# Editing an antibody Fv against KLLA0E09945p

The target was KLLA0E09945p, from Kluyveromyces.

Target sequence: MSYESDDSSDGEPITHPTQVYQRIYEKEADSHLQERFALEREADAAEKEYLKVADEWKKKPTPNLEQRMNDLSDRCEEINENLNDANESWINSYSVAMYYKDKERRELEEDSD

Starting Fv, numbered sequentially along each chain: VH: QVQLVQSGAEVKKPGASVKLSCKASGYLLIFSVINWVRQAPGQGLEWIGRIAPKNGGTSYAQKFQGRATLTADESTSTAYMELSSLRSEDTAVYFCAREREYDNPDYFGYWGQGTLVTVSS VL: DIQMTQSPSSLSASVGDRVTITCRASQSISFYLNWYQQKPGKAPKLLIYAAAILQSGVPSRFSGSGSGTDFTLTISSLQPEDFATYYCQQSNSLPFTFGQGTKVEIK

Predicted starting complex, target first:
């Protein structure tokens, strides 16, 4: 095991060369995760608005209210597509980070014996 | 706020059928895939199947194929599970759980409170 | 069907302890692994999805990691409200399957 710490700006000492790449892709994954959280808030807000308009429609059905419900349903579908894109981006970045984490572990195991 | 409210406890004899309901808040069902999961007393969780109410698509675990029927009524925001030919080993708490439609990965973010079904002679 | 095996089946721990629960899939499930917490008489509650993403409102002492076949749930400093049964669940392919559960008890 190597205890070398020349750069700890992200908190933990770097003890193996692959930790640089692991940290880069972990930061990228976090960016995609923050995007996902923002999209989840947008989806929740759109769903709440849909329910509000649907309640109004039940009391007094009009073509305008029906159109608003359709528009909000379409918006929810668009947000879900964007959620899938953000999730896919997160998975891609996180999987690269985990590849470098596992590579470090394998290389340390080979060196220790 | 998403809530799933399930129907009350049922007591059935072997060979009977039961139909359980799961009512979603407002029109949440149109944005949902409803999963059904059961838990026998003192046991773990077992997935039964799921329904996507928007298009009526269903999937079932092989163990329940032919015995479980999942349906949904968007106008009442209610999903249903019917289980036929009941046996004593079907005694369990039955949960409905929501996943967001078209969201990948699949996970059960909201759960109903569960319905106890007791099958005894 | 993909078999999910949790380890240990039960454990005893004290408040403040670091707790680690593992889950192994019988074949690769990529990142499609969820963790749930269940207290007696209650429905399960989602903690983590996609192996490592913390559900909104879940305390940061919970974390998950892993991919492929080997996954872990870690509680960094166990709290009184964390005594419960924990389940992993794969969502890679149908039918969805759960681990047998891990009961975390007061020591």
């Amino acid at each position: 095991m190597s205890y070398e710490s020349d750069d700890s700006s992200d908190g933990e000492p770097i003890t193996h060369p692959t930790q640089v790449y692991q940290r880069i892709y972990e930061k990228e994954a976090d960016s995609h995760l923050q995007e996902r959280f923002a999209l989840e808030r947008e989806a929740d807000a759109a769903e709440k608005e849909y329910l509000k308009v649907a309640d109004e429609w039940k009391k007094k059905p009009t073509p305008n209210l029906e159109q608003r419900m359709n528009d909000l349903s379409d918006r929810c579908e668009e947000i879900n597509e964007n959620l899938n894109d953000a999730n896919e981006s997160w998975i891609n970045s996180y999987s690269v980070a985990m590849y470098y984490k596992d590579k470090e572990r394998r290389e340390l195991e080979e060196d220790s014996d | 706020q998403v809530q799933l409210v399930q129907s009350g406890a049922e007591v059935k004899k072997p060979g009977a059928s039961v139909k359980l309901s799961c009512k979603a808040s407002g029109y949440l069902l149109i944005f949902s895939v409803i999963n059904w999961v059961r838990q026998a007393p003192g046991q773990g969780l077992e997935w039964i199947g799921r329904i996507a109410p928007k298009n009526g698509g269903t999937s079932y675990a092989q163990k329940f194929q032919g015995r479980a029927t999942l349906t949904a009524d968007e106008s009442t925001s209610t999903a249903y599970m019917e289980l036929s030919s009941l046996r004593s080993e079907d005694t369990a708490v039955y949960f409905c759980a929501r996943e967001r439609e078209y969201d990948n990965p699949d996970y059960f973010g909201y759960w109903g409170q569960g319905t106890l079904v007791t099958v005894s002679s | 069907d993909i078999q999910m095996t949790q380890s240990p089946s039960s454990l005893s721990a004290s408040v403040g302890d670091r707790v680690t629960i593992t889950c192994r899939a019988s074949q690769s499930i990529s990142f499609y692994l969820n963790w749930y917490q269940q207290k007696p008489g209650k429905a399960p509650k989602l903690l983590i999805y996609a192996a490592a993403i913390l559900q909104s409102g879940v305390p940061s002492r919970f974390s998950g990691s892993g991919s492929g076949t080997d996954f872990t749930l870690t509680i960094s400093s166990l709290q009184p409200e964390d005594f419960a049964t924990y389940y992993c669940q794969q969502s890679n392919s149908l039918p969805f399957t759960f681990g047998q559960g891990t009961k975390v008890e007061i020591k």

All structures and binding outcomes here were computed predictions, with no measurements behind them.

## The charged patch and its neighbours

Candidate 1 combined I to W at heavy position 30 with R to N at heavy position 100. Predicted binding after these edits was sharply reduced relative to the starting design, which remained the template. Heavy I30 had rested against target Y50, and heavy R100 had formed salt bridges with target D44 and E47. The candidate could not be placed reliably. Losing a positive charge beside two acids was a plausible cause, but the edits were not separated.

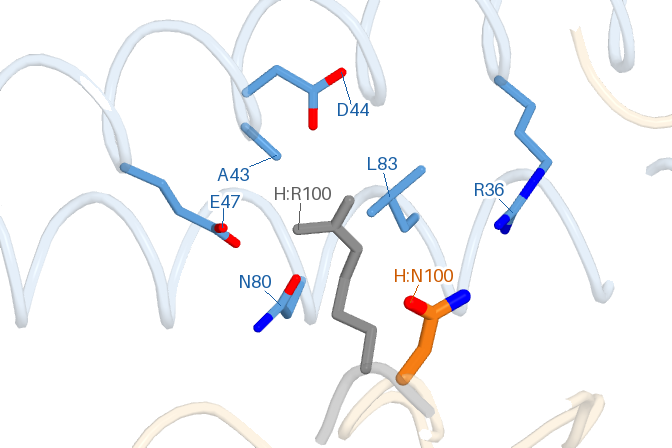
R to N at heavy position 100, overlaid on the template's pose near target D44, E47 and N80, with the old side chain gray, the new one orange and target residues blue. In every panel, a dashed line is a polar contact in that particular model; the text goes by what most predictions agree on, which may be fewer bonds.

Introducing Y to D at light position 49, in candidate 2, raised predicted binding. This framework tyrosine had hydrogen-bonded to target R36 and E40, whereas the aspartate formed a salt bridge with R36. A complementary charge apparently suited that arginine better than a neutral ring. Heavy L28 also gained contact with target E47, and heavy F31 with target S73. This became the template.

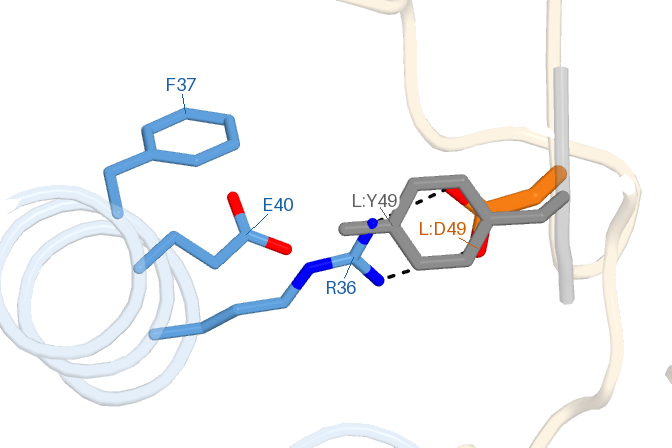
Y to D at light position 49, with target R36, F37 and E40.

For candidate 3, Y to F at heavy position 102, the prediction was flat. The tyrosine had lain against target N80 and L83, with a backbone hydrogen bond to N84, while the phenylalanine lay against L83 and N84. The hydroxyl seemed dispensable, and the template was kept.

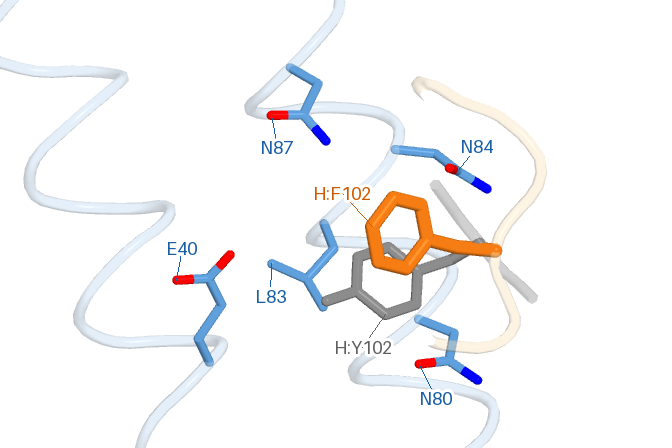
Y to F at heavy position 102, with target N80, L83 and N84.

Candidate 4 carried Y to W at heavy position 102, I to W at light position 53 and L to I at light position 54. Modelled binding afterwards was greatly reduced, and the edits were dropped. Heavy W102 only grazed target L83 and N84. Light W53 kept target L33 and W90 but lost R36, and light position 54 lost its faint contact with target F37. The bulky tryptophans may have fitted poorly, though no single edit could be blamed.

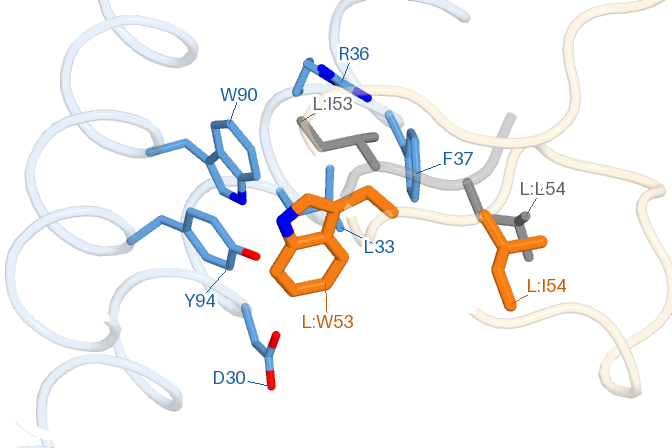
I to W at light position 53 and L to I at light position 54, with target L33, R36, F37 and W90.

Introducing R to K at heavy position 98, in candidate 5, lowered predicted binding severely. The arginine had formed a salt bridge with target E47, and with lysine no dependable pose emerged. Since the charge was conserved, arginine's reach or its broad hydrogen-bonding tip probably mattered. The template kept R98.

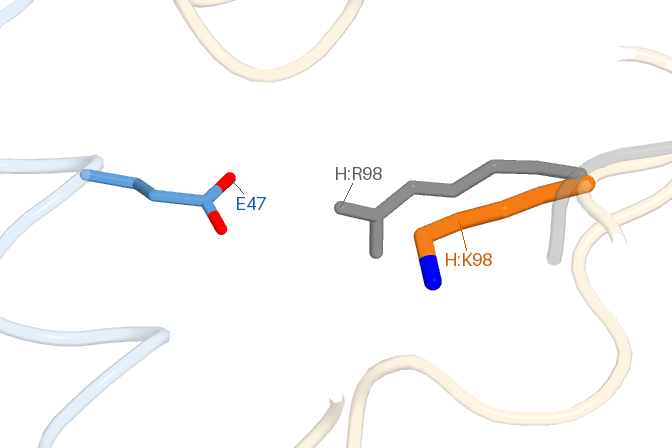
R to K at heavy position 98, overlaid on the template's pose beside target E47.

## Heavy-chain contacts around target E47 and Y50

The computed call for candidate 6, G to P at heavy position 26, was little change. Proline settled against target L51, which glycine had only brushed. Heavy F31 gained target Y50 while heavy L28 lost target E47, so gains and losses may have cancelled. The edit was not retained.

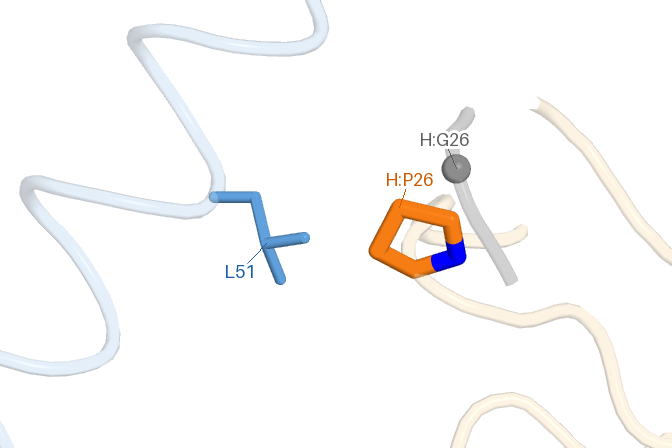
G to P at heavy position 26, with target L51.

After F to Y at heavy position 31, in candidate 7, expected binding was far weaker. The phenylalanine had sat against target S73, C76 and E77, but the tyrosine version had no trustworthy placement. The site may have lacked room or a partner for the added hydroxyl. The template stood.

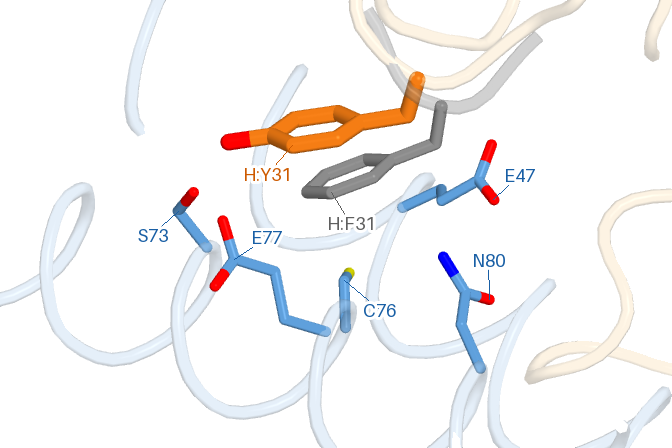
F to Y at heavy position 31, overlaid on the template's pose near target S73, C76 and E77.

Introducing L to A at heavy position 28, in candidate 8, strengthened predicted binding. Leucine had contacted target E47 and Y50, with a backbone hydrogen bond to E47. Alanine instead nestled against Y50 and L51, and heavy F31 also reached Y50. The smaller side chain perhaps let the loop sit better on this hydrophobic patch. This became the template.

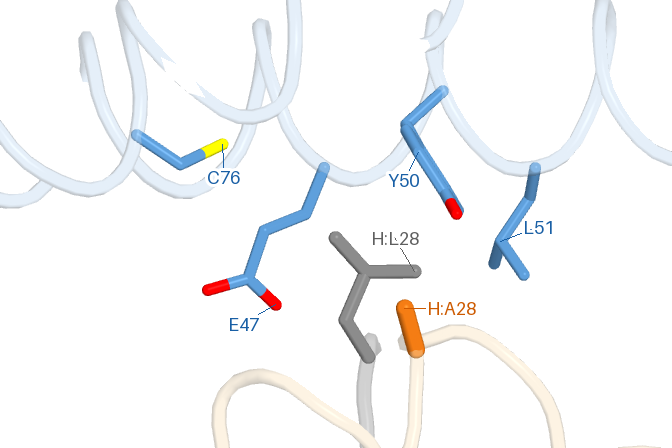
L to A at heavy position 28, with target E47, Y50 and L51.

For candidate 9, R to H at heavy position 98, predicted binding was steeply down. No reliable pose was found once the arginine that paired with target E47 was gone. Histidine, shorter and mostly neutral, presumably could not reproduce that salt bridge, and the edit was discarded.

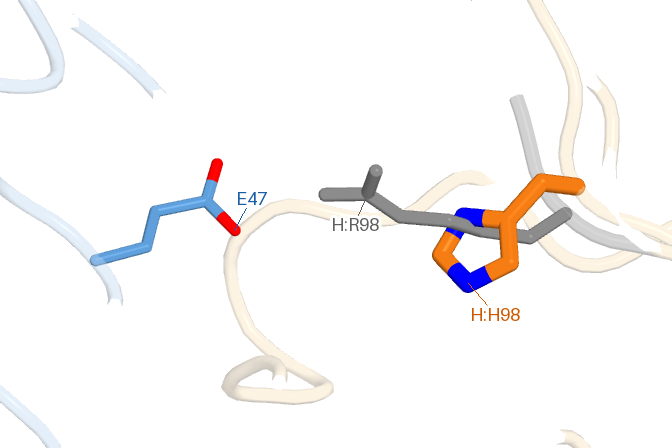
R to H at heavy position 98, overlaid on the template's pose beside target E47.

## CDR-H3, CDR-H2 and the light framework

Candidate 10 paired D to S at heavy position 103 with P to N at heavy position 105. Computed binding after these edits was improved, and both entered the template. Their own contacts did not explain it: serine, like the aspartate, only skimmed target N84, and asparagine touched target N87 more lightly than proline had. The benefit may have been indirect, since heavy R100 gained contact with target N80, and heavy Y102 and N104 gained hydrogen bonds to target N84.

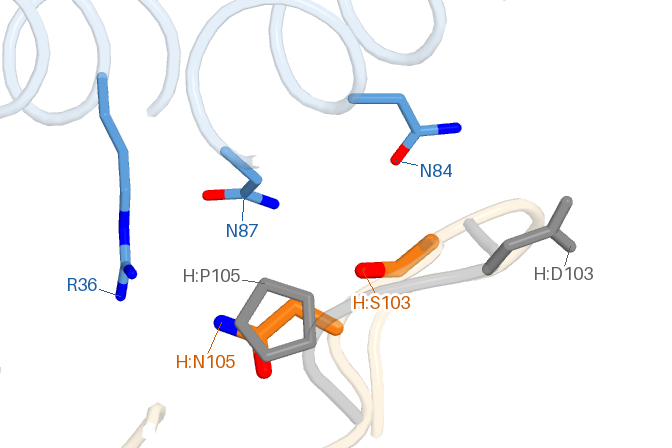
D to S at heavy position 103 and P to N at heavy position 105, with target R36, N84 and N87.

Introducing Y to P at heavy position 107, in candidate 11, lowered modelled binding. Tyrosine had hydrogen-bonded to target R36 and E40, while proline made no lasting contact. Backbone hydrogen bonds from heavy E101 and N104 to target N80 and N84 also disappeared, suggesting that proline had distorted the loop. The template was kept.

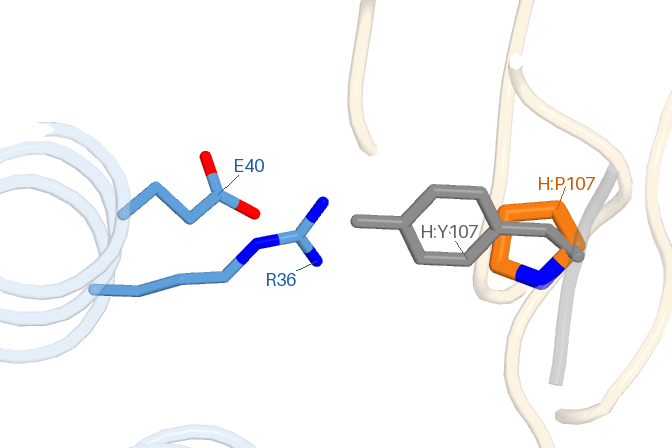
Y to P at heavy position 107, with target R36 and E40.

The prediction for candidate 12, P to A at heavy position 53, was essentially level. Neither residue engaged the target consistently. Elsewhere, heavy S75 gained a backbone hydrogen bond to target K58, and heavy R100 lost target N80. The edit was left out.

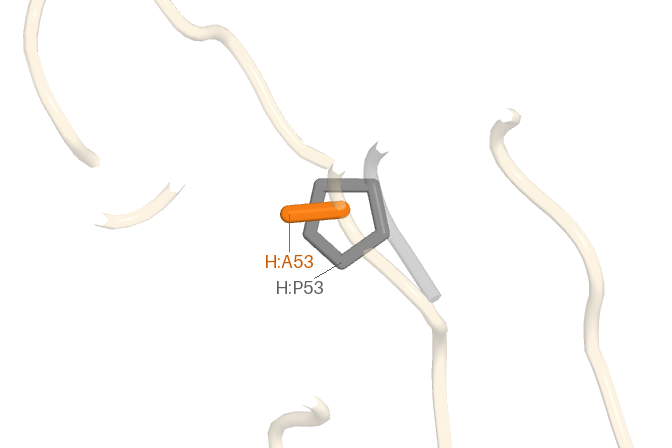
P to A at heavy position 53, with no target residue near enough to draw.

After D to G at light position 49, in candidate 13, predicted binding was much reduced. Glycine offered nothing in place of the salt bridge to target R36, and light I53 lost its contact with that arginine too. Aspartate had now outperformed both tyrosine and glycine, which pointed to the charge pair, and it stayed in the template.

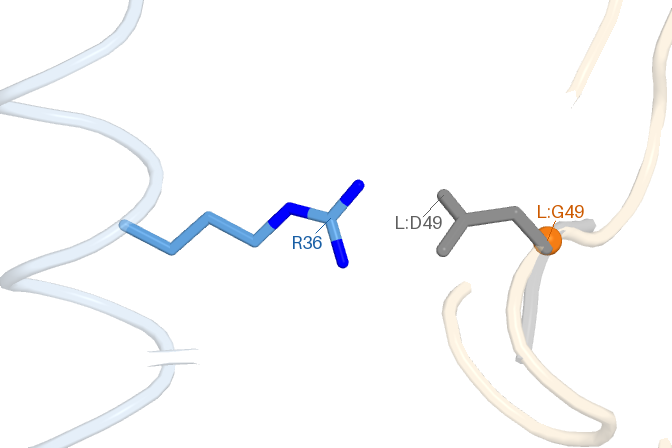
D to G at light position 49, with target R36.

## Light and heavy loops along the target helices

Candidate 14 introduced Y to F at heavy positions 102 and 107, with F to Y at light position 31. Together these raised predicted binding and became the template. Heavy F102 kept the backbone hydrogen bond to target N84. Heavy F107 leaned on target R36, giving up the hydrogen bonds to R36 and E40. Light Y31 covered target I91, Y94 and S95 as phenylalanine had, and heavy S75 gained a backbone hydrogen bond to target K58. These contacts did not clearly explain the gain, although the edit at heavy 102 had been neutral alone on an earlier template.

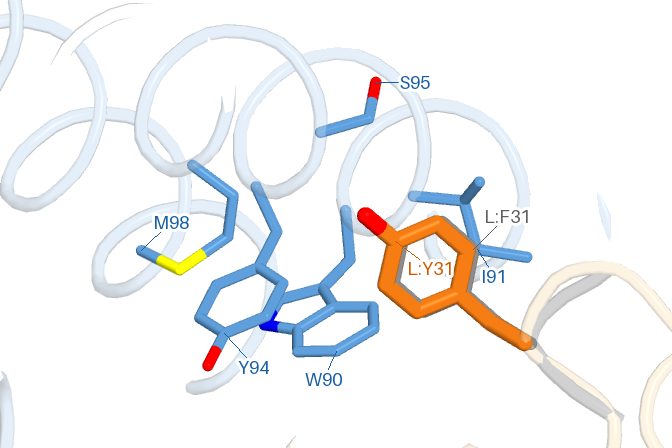
F to Y at light position 31, with target I91, Y94 and S95.

For candidate 15, G to N at heavy position 26 with I to T at light position 53, computed binding was down. Heavy position 26 remained at the fringe, near target L51. Light I53 had spanned target L33, R36 and W90, but threonine held only L33, and heavy K54 lost its hydrogen bond to target S73. Reduced hydrophobic coverage was a possible cause, though not an isolated one. Neither edit was kept.

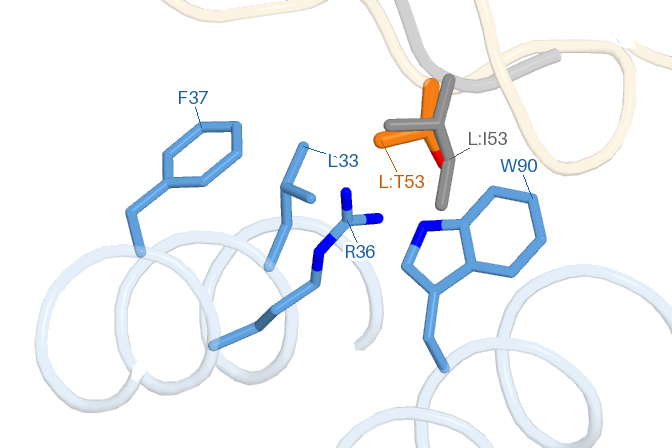
I to T at light position 53, with target L33, R36 and W90.

Candidate 16 combined Y to I at heavy position 27, I to W at heavy position 30 and Y to M at light position 31. Expected binding afterwards was about unchanged, and the template stood. Heavy I27 met target E47 more closely than tyrosine had, and heavy W30 kept target Y50 while adding a hydrogen bond to S73. Light M31 retained target I91 and Y94, trading S95 for W90. Tolerance of heavy W30 here suggested that losing heavy R100 had been the main problem in candidate 1.

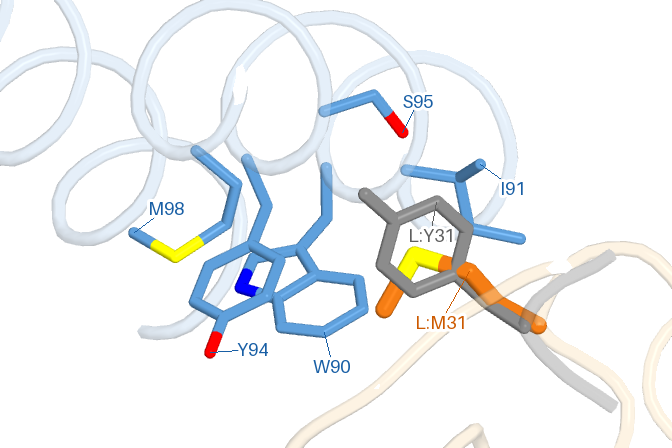
Y to M at light position 31, with target W90, I91, Y94 and S95.

Introducing F to S at heavy position 31 and N to Y at heavy position 104, in candidate 17, cut predicted binding sharply. Serine made a hydrogen bond to target N80 but gave up the ring's contacts with target E47, Y50, S73 and C76. Heavy Y104 spread across target N84, N87, E88 and I91 but lacked asparagine's side-chain hydrogen bonds to N87 and the N84 backbone. Either loss could have outweighed the new contacts, and both edits were dropped.

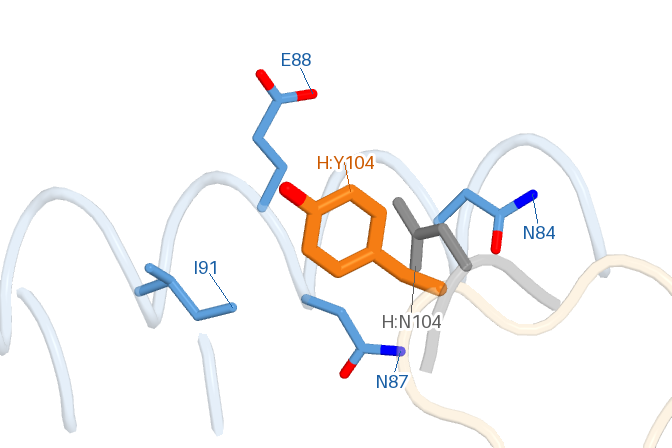
N to Y at heavy position 104, with target N84, N87, E88 and I91.

## The whole interface

Candidate 14 was the best design overall, with predicted binding far better than the start. It carried heavy A28, F102, S103, N105 and F107, together with light Y31 and D49.

Final Fv: VH: QVQLVQSGAEVKKPGASVKLSCKASGYALIFSVINWVRQAPGQGLEWIGRIAPKNGGTSYAQKFQGRATLTADESTSTAYMELSSLRSEDTAVYFCAREREFSNNDFFGYWGQGTLVTVSS VL: DIQMTQSPSSLSASVGDRVTITCRASQSISYYLNWYQQKPGKAPKLLIDAAAILQSGVPSRFSGSGSGTDFTLTISSLQPEDFATYYCQQSNSLPFTFGQGTKVEIK

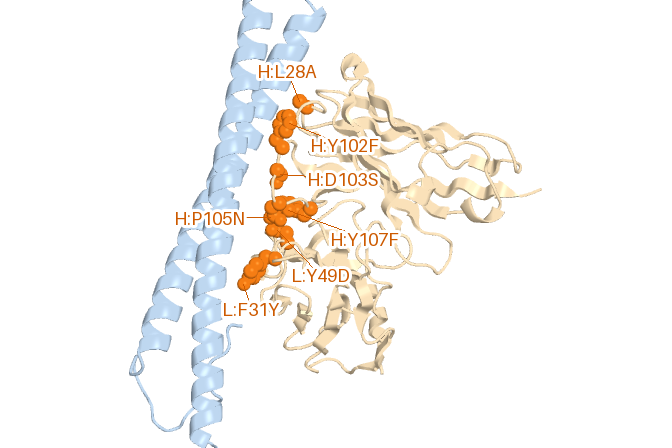
The final complex, with the target pale blue, the binder pale orange and side chains that differ from the start as orange spheres.

The predictions favored matched charges along this helical surface: arginines at heavy 98 and 100 facing the target's D44 and E47 patch, and aspartate at light 49 facing target R36. Heavy K54 also paired with target E77, but was never varied.

Around target Y50, they favored a small alanine at heavy 28 and phenylalanine at heavy 31. Near target W90 to Y94, the best design used isoleucine at light 53 and tyrosine at light 31, where methionine also appeared tolerable. In CDR-H3, it placed aromatic rings at heavy 102 and 107, with heavy N104 hydrogen-bonding to target N84 and N87.

The clearest things to avoid, by these predictions, were lysine or histidine at heavy 98, tyrosine at heavy 31, glycine at light 49 and proline at heavy 107. Combined edits cast less certain doubt on tryptophan or threonine at light 53, and on heavy S31, N100, W102 and Y104.